The target is the poly(3-hydroxyalkanoate) polymerase subunit PhaE from a Chloroflexota bacterium.

Target sequence: MKNSPDGQAPRDAQIGSDAAAESASERAALESVSTTLLMPGEDPSSPYIRDAEHWITVYSELYNFTVGILNRFRTEMAGLQKPAQEYLQSHDVVVHEEQIQRFAHRLAFWNRRLARLRARSGRAQTPTR

Starting minibinder: MARLLSRNGRRLTRFEPIEYFREDHEERVERDFEELKRLIAAGAAPEAIRQVLRRLRILVEAFEEFLERAEREERAA

A model of the two together, with the target as the first chain:
């Protein structure tokens, strides 16, 4: 049911270019902080257990590395005056928290996919009871 | 073509490179936090402090980018 805005239909090429540029800019901003941003070479539809295990390893390393940075920020912030704490929270801590969310989301995805791939191969442990 | 290399220049396997590069990047994190503490204690100009904070922000991206290059090289080989 979604339709083009009434006033923009007459100039498809120009309207499409402007809308595409705006959408691409918004999409790029979302992808820089999005929990769905994928790494190059990451194929979320891969049928291979080996690939799921690989991406779990990669995202676990990124997650742990970034948590380490965040923990260190929190330790160093405890000794700072309030204005400096607020600056770091809004500029640096937030960035690392967003990256942690992205990595955790990808880890959850691959863990779920690994479990399903193992169940399909008959190698996964039978559900309890 | 560029491949993931150990500190000795030897090609690393898919399972080894992450551990080596994590250690290296963790050392960079430590250096940057020690520099940050030093600059704050010295009352350094805000620009110097912001540059160190920028380096800390991009270290996650640098680690991710390195792993990304390793994946591209594995597939190209």
């Amino acid at each position: 049911m979604k339709n083009s805005p009434d006033g923009q239909a007459p100039r498809d090429a120009q309207i499409g270019s402007d809308a595409a540029a705006e959408s691409a800019s918004e999409r790029a901003a979302l992808e820089s902080v999005s929990t769905t941003l994928l790494m190059p070479g990451e194929d979320p539809s891969s049928p291979y257990i080996r690939d799921a295990e690989h991406w779990i390893t990669v995202y676990s390393e990124l997650y742990n590395f970034t948590v380490g940075i965040l923990n260190r920020f929190r330790t160093e912030m405890a000794g700072l005056q309030k204005p400096a704490q607020e600056y770091l929270q809004s500029h640096d801590v937030v960035v690392h928290e967003e990256q942690i969310q992205r990595f955790a989301h990808r880890l959850a995805f691959w863990n779920r996919r690994l479990a399903r791939l193992r169940a399909r191969s008959g190698r996964a442990q039978t559900p309890t009871r | 073509m560029a491949r993931l290399l150990s500190r000795n220049g030897r090609r690393l396997t898919r399972f080894e490179p992450i551990e080596y590069f994590r250690e290296d990047h963790e050392e960079r994190v430590e250096r940057d936090f020690e520099e940050l503490k030093r600059l704050i204690a010295a009352g350094a100009a805000p620009e110097a402090i912001r540059q160190v904070l920028r380096r800390l922000r991009i270290l996650v991206e640098a680690f991710e980018e390195f792993l990304e290059r390793a994946e591209r090289e594995e597939r190209a080989a």

Every structure and binding outcome here is computed, and none has been measured.

The first design carries E68L and is predicted to bind about as well as the start. E68, on the binder's second helix, lies against the target's loop residue P40. Leucine also reaches neighbouring M39, but the pose shifts, and binder H25 and V29 lose their contacts with target F65 and I69 respectively. Gains and losses seem to cancel, and the start remains the working design.

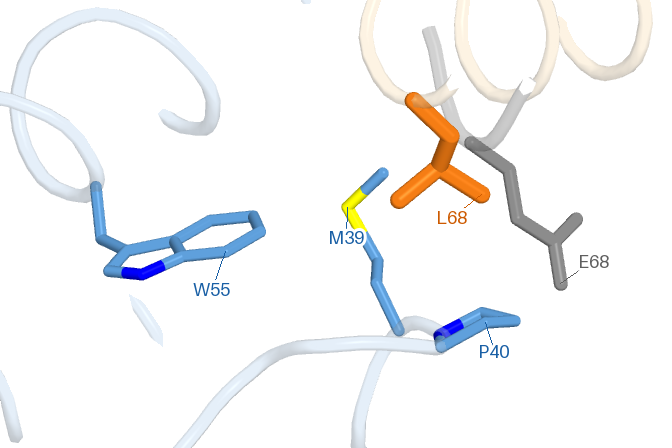
E68L beside target M39, P40 and W55, with the old side chain gray, the new one orange and the target's residues blue. These views use one predicted model apiece and draw its polar contacts as dashes; the description keeps to bonds found in a majority of the models.

R14K, E26L and F33T together give a far poorer predicted binder, with no reliable pose. In the working design, loop residue R14 hydrogen-bonds to target H54, while on the first helix E26 touches target F65 and F33 lies across I69, R72, F73 and E76. Threonine could cover little of that patch, though any of these mutations may contribute.

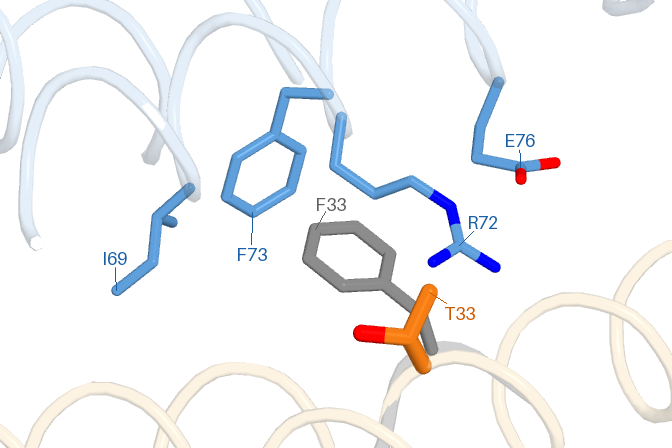
F33T, laid onto the working design's pose, with target I69, R72, F73 and E76.

With L56V, the design is predicted to bind worse. L56, on the second helix, rests against target F73. Valine keeps that contact and adds I69, while binder V60 loses target T66. The shorter side chain may alter how the helix seats, but the contacts give no clear explanation.

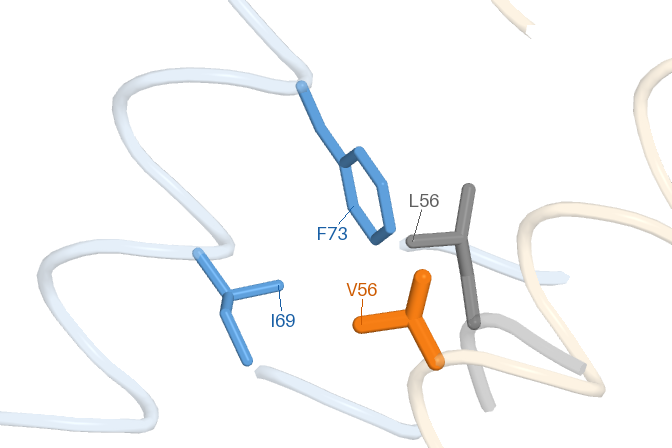
L56V with target I69 and F73.

Combining F33K with E71I makes binding much less likely, by the model, and the binder cannot be placed with confidence. Lysine would put a positive charge beside target R72 where an aromatic ring used to lie. Isoleucine cannot make the hydrogen bond from E71, on the second helix, to target H54. Their effects are not separated here.

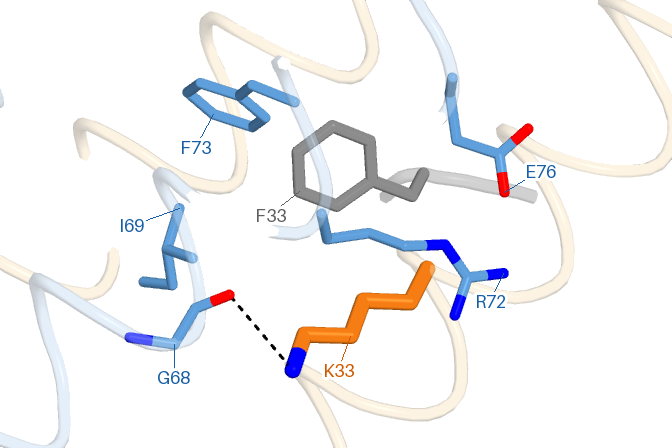
F33K with target G68, I69, R72, F73 and E76.

The design with R14H, V60N and E64I is predicted to bind far worse, and its pose is uncertain. On the second helix, V60 normally nestles among target F65, T66, Q99 and F103, a largely nonpolar site that probably suits asparagine poorly. E64 touches target M39 and L62 and forms a salt bridge with R102, which isoleucine cannot keep. Histidine at 14 may also disturb the hold on target H54.

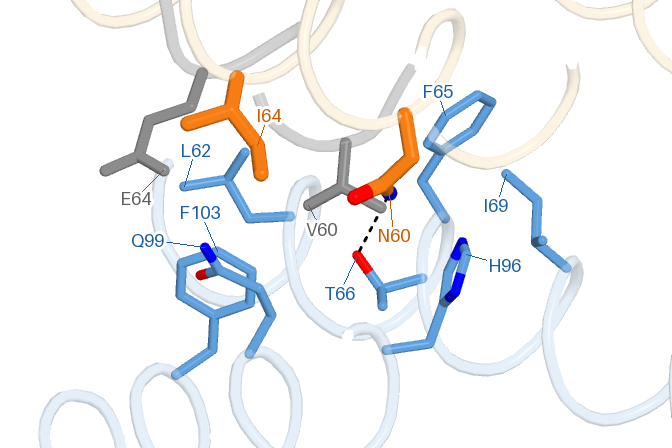
V60N and E64I with target L62, F65, T66, I69, H96, Q99 and F103.

E26V alone yields a much poorer predicted binder, without a dependable pose. E26 only leans on target F65, which hardly explains so large an effect. Valine branches close to the backbone and favors helices less than glutamate does, so the cost may lie in the binder's first helix itself.

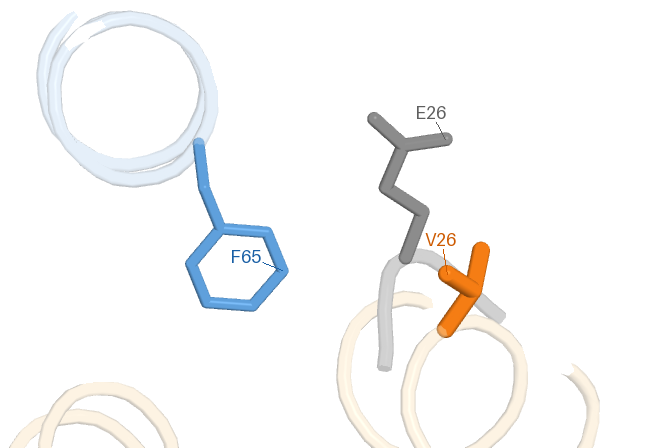
E26V beside target F65.

E30A with I40L, both on the first helix, is predicted to bind worse. Alanine gives up the salt bridge from E30 to target R72, while leucine keeps the contact I40 makes with target L80 and adds A84. Binder K37 gains a salt bridge to target E76, but V29 slips off target F65 and F33 off I69. The lost charge pair and looser central packing plausibly outweigh the additions.

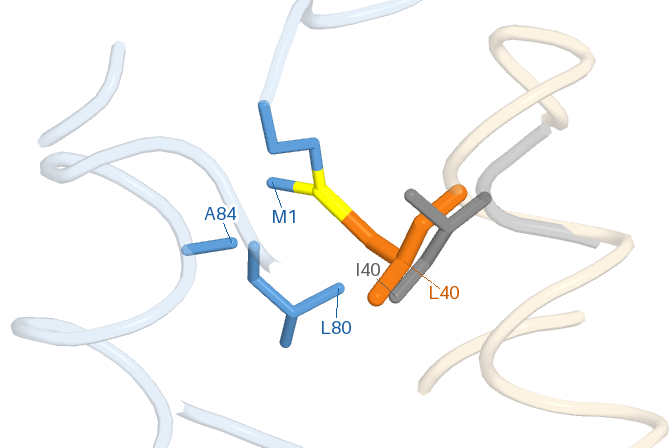
I40L with target M1, L80 and A84, the old binder laid onto the new pose.

R14K paired with H25F leaves predicted binding essentially unchanged. Lysine makes no lasting contact, so the hydrogen bond to target H54 goes, along with an unfavorable approach to target R50. On the first helix, phenylalanine rests on target F65 just as H25 does. Unless these mutations offset each other, neither position is very demanding, and the working design stays as it is.

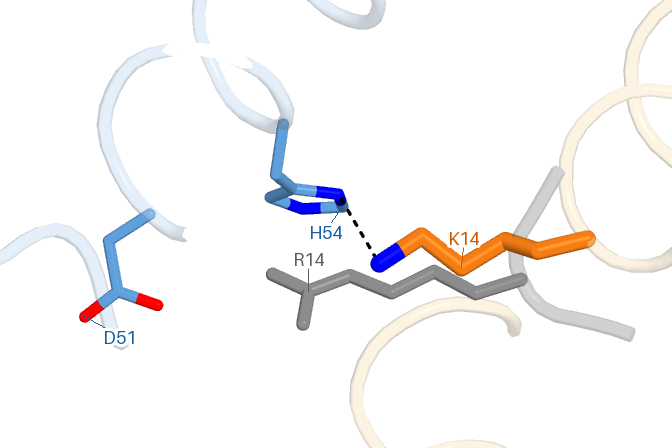
R14K near target D51 and H54.

F33S on its own is less likely to bind, by the model, and has no trustworthy pose. A small polar serine cannot replace a ring spanning target I69, R72, F73 and E76. This isolates position 33 and suggests that its broad nonpolar surface helps anchor the first helix.

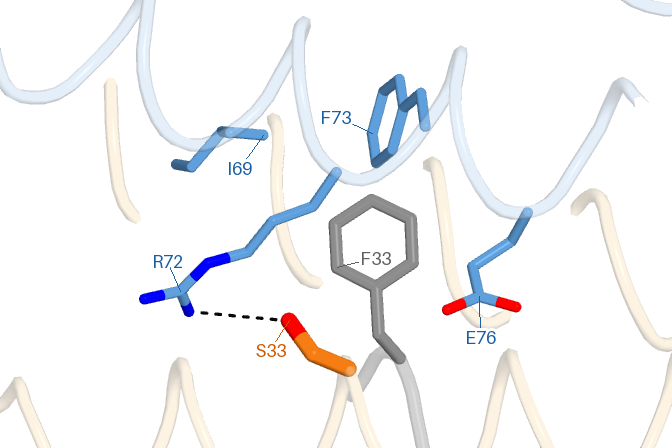
F33S with target I69, R72, F73 and E76.

R57K and L67R, both on the second helix, make a far poorer predicted binder that finds no convincing placement. R57 lies along target V95 and forms a salt bridge with D92, and lysine keeps the charge with less reach. L67 sits against target L62, where arginine would bring charge into a hydrophobic contact. That looks the harsher mutation, but neither is tested alone.

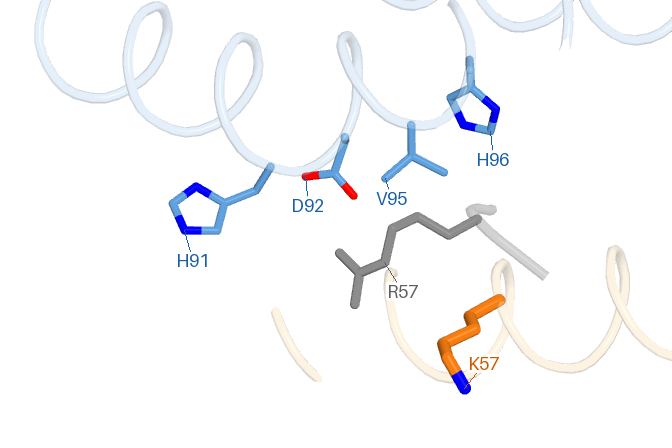
R57K, laid onto the working design's pose, with target H91, D92, V95 and H96.

For R14Q with F33Q, binding is predicted to be much worse, and the pose is again unresolved. Glutamine replaces both the arginine at target H54 and the ring against target I69 and F73. R14Q may contribute, but the result fits the other polar replacements of F33.

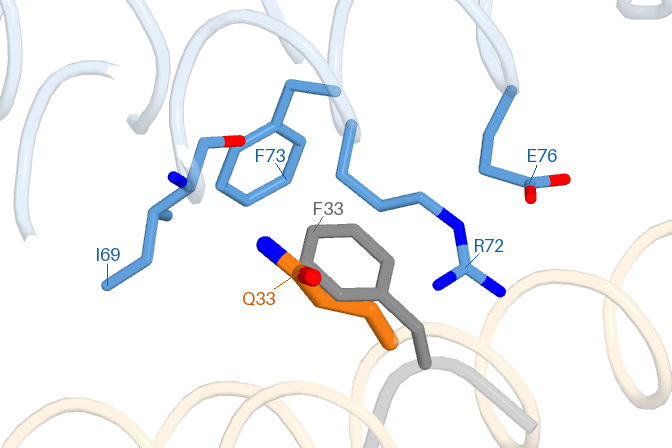
F33Q, laid onto the working design's pose, with target I69, R72, F73 and E76.

E71G is predicted to bind better and becomes the working design. Glycine gives up the hydrogen bond to target H54 and only grazes that residue. The pose shifts, and binder L67 now reaches target V58. Removing the glutamate may let this end of the helix settle into better hydrophobic packing, although the same V58 contact appears with E30A and I40L and so cannot be sufficient alone.

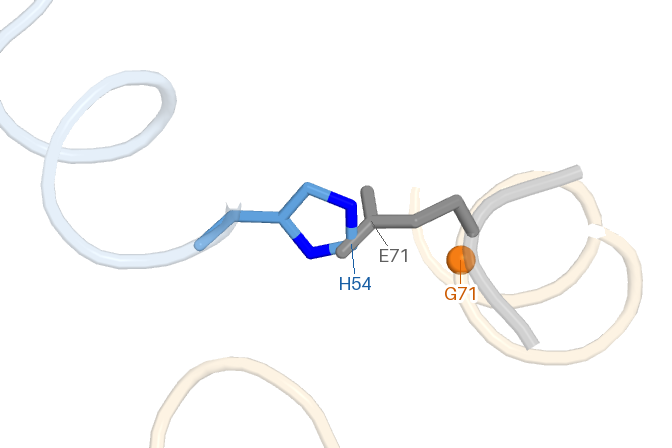
E71G beside target H54, the old binder laid onto the new pose.

Adding R11W, P46Q and E64F gives a design far less likely to bind, by the model, with no credible pose. Neither R11, in a binder loop, nor P46, on the second helix, makes a stable target contact, though either could affect the fold. Phenylalanine at 64 removes the salt bridge to target R102 and may crowd M39 and L62. As with E64I, the lost charge is a suspect without being isolated.

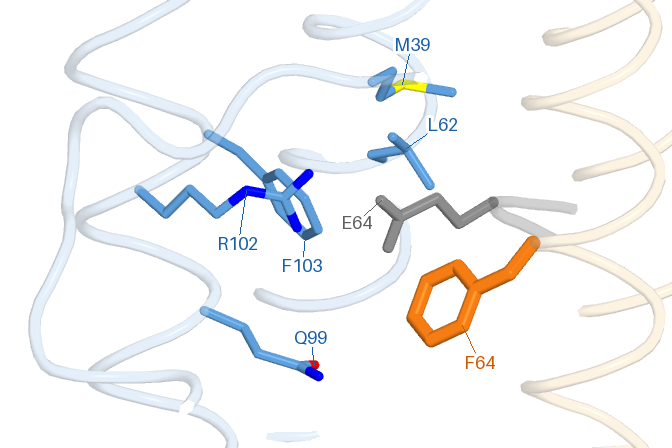
E64F, laid onto the working design's pose, with target M39, L62, Q99, R102 and F103.

E68L, now made alongside G71, is a poorer predicted binder than the working design. Here E68 already touches both target M39 and P40, so leucine gains no new partner. Binder H25 and E26 come away from target F65, and L56 trades target F73 for I69. A mutation that was neutral earlier seems now to disturb the packing with too little in return.

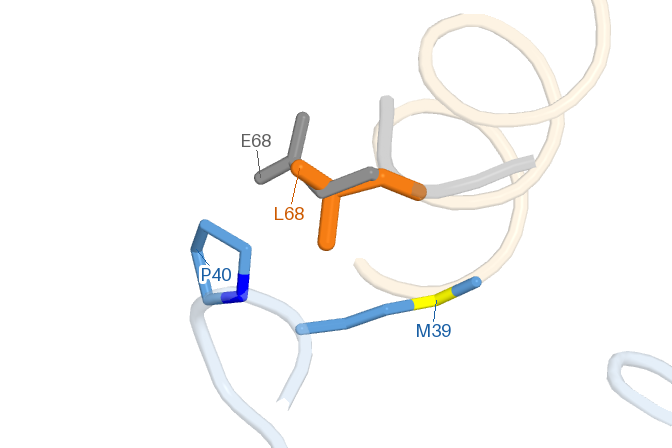
E68L with target M39 and P40.

The combination of L5R, R50E and L56I is predicted to bind better, and all are carried forward. Binder R50, on the second helix, scarcely reaches target Y87, whereas glutamate lies against it and accepts a hydrogen bond. Isoleucine keeps the contact with target F73, and loop position 5 stays clear of the target. Binder K37 also no longer sits close to the like charge of target R72. The Y87 bond is an attractive explanation, but the credit belongs to the set.

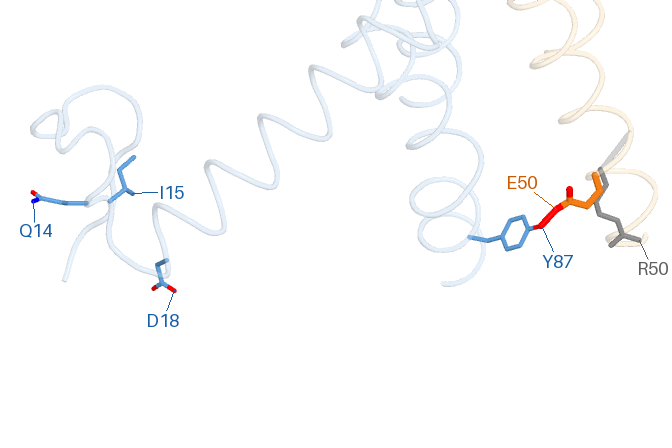
R50E with target Y87, Q14, I15 and D18.

F15E with F21R gives a better predicted binder and the new working design. Both are binder loop positions. F15 touches target T57 and F21 has no regular partner, and neither replacement engages the target. Binder L67 adds target E61, while F33 loses E76 and E50 keeps only its hydrogen bond to Y87. These contacts do not explain the gain, which may come from exchanging exposed aromatic rings for charges that suit solvent.

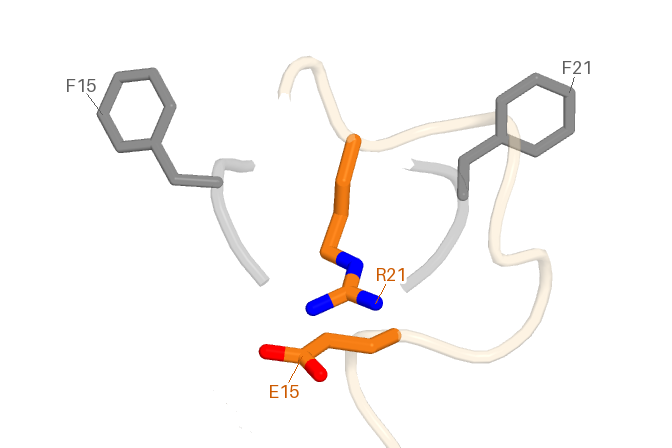
F15E and F21R, the old binder laid onto the new pose, with no target residue close enough to be drawn.

With L53F, F63E and E68R on the second helix, the design is predicted to bind far worse. Phenylalanine at 53 keeps target F73 and D92 but loses L88. F63 normally lies across target E61, L62 and F65, and glutamate there puts a negative charge next to E61. Arginine at 68 retains target M39 and P40. Binder H25 and L59 also lose target F65, and V60 loses F103. Charge repulsion and weakened central packing are likely causes, though no single mutation can be blamed.

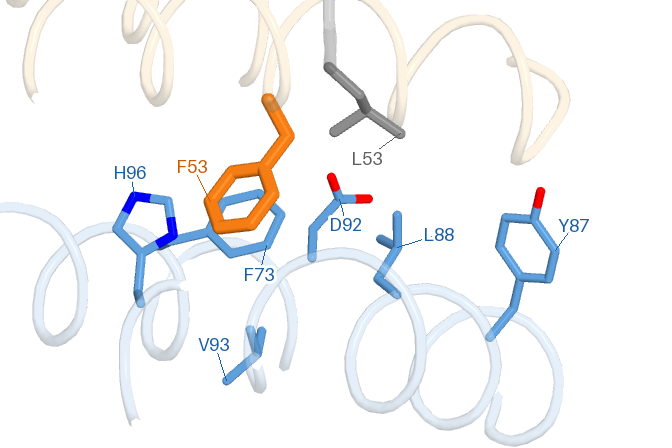
L53F with target F73, Y87, L88, D92, V93 and H96.

The best design overall carries L5R, F15E, F21R, R50E, L56I and E71G. It is predicted to bind far better than the start, and its interface is modelled with confidence.

Final sequence: MARLRSRNGRRLTREEPIEYRREDHEERVERDFEELKRLIAAGAAPEAIEQVLRRIRILVEAFEEFLERAGREERAA

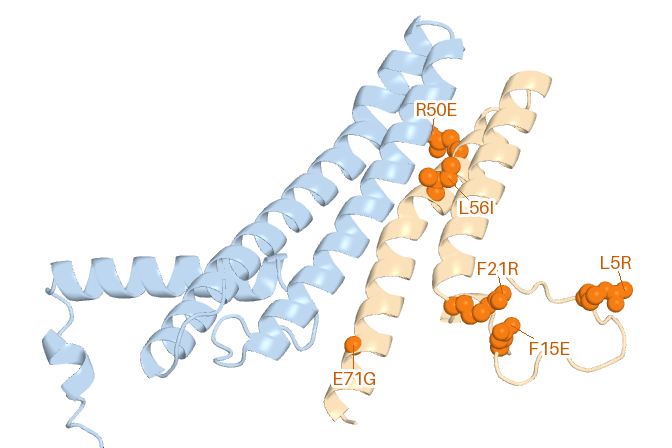
The whole final complex, with the target pale blue, the binder pale orange and the side chains that differ from the start as orange spheres.

For this target, the predictions favor two helices presenting nonpolar side chains to L62, F65, I69 and F73. On the binder, that means a broad ring at 33, the best-supported choice, with V29, L53, L59, V60, F63 and L67 around it, and leucine or isoleucine rather than valine at 56. Complementary polar partners border this core: binder R22 for target E61, E30 and E34 for R72, R57 for D92, E64 for R102, and E50 for Y87. Most of these are retained features rather than individually tested ones.

The predictions also favor glycine over glutamate at binder position 71 and charged rather than aromatic residues at 15 and 21, while the hydrogen bonds to target H54 appear dispensable. They argue against small or polar residues at 33, valine at 26 and leucine at 68 once G71 is present. More tentatively, since these mutations came in combinations, they disfavor polar or charged side chains at 60, 63 and 67 and the loss of glutamate at 30 or 64.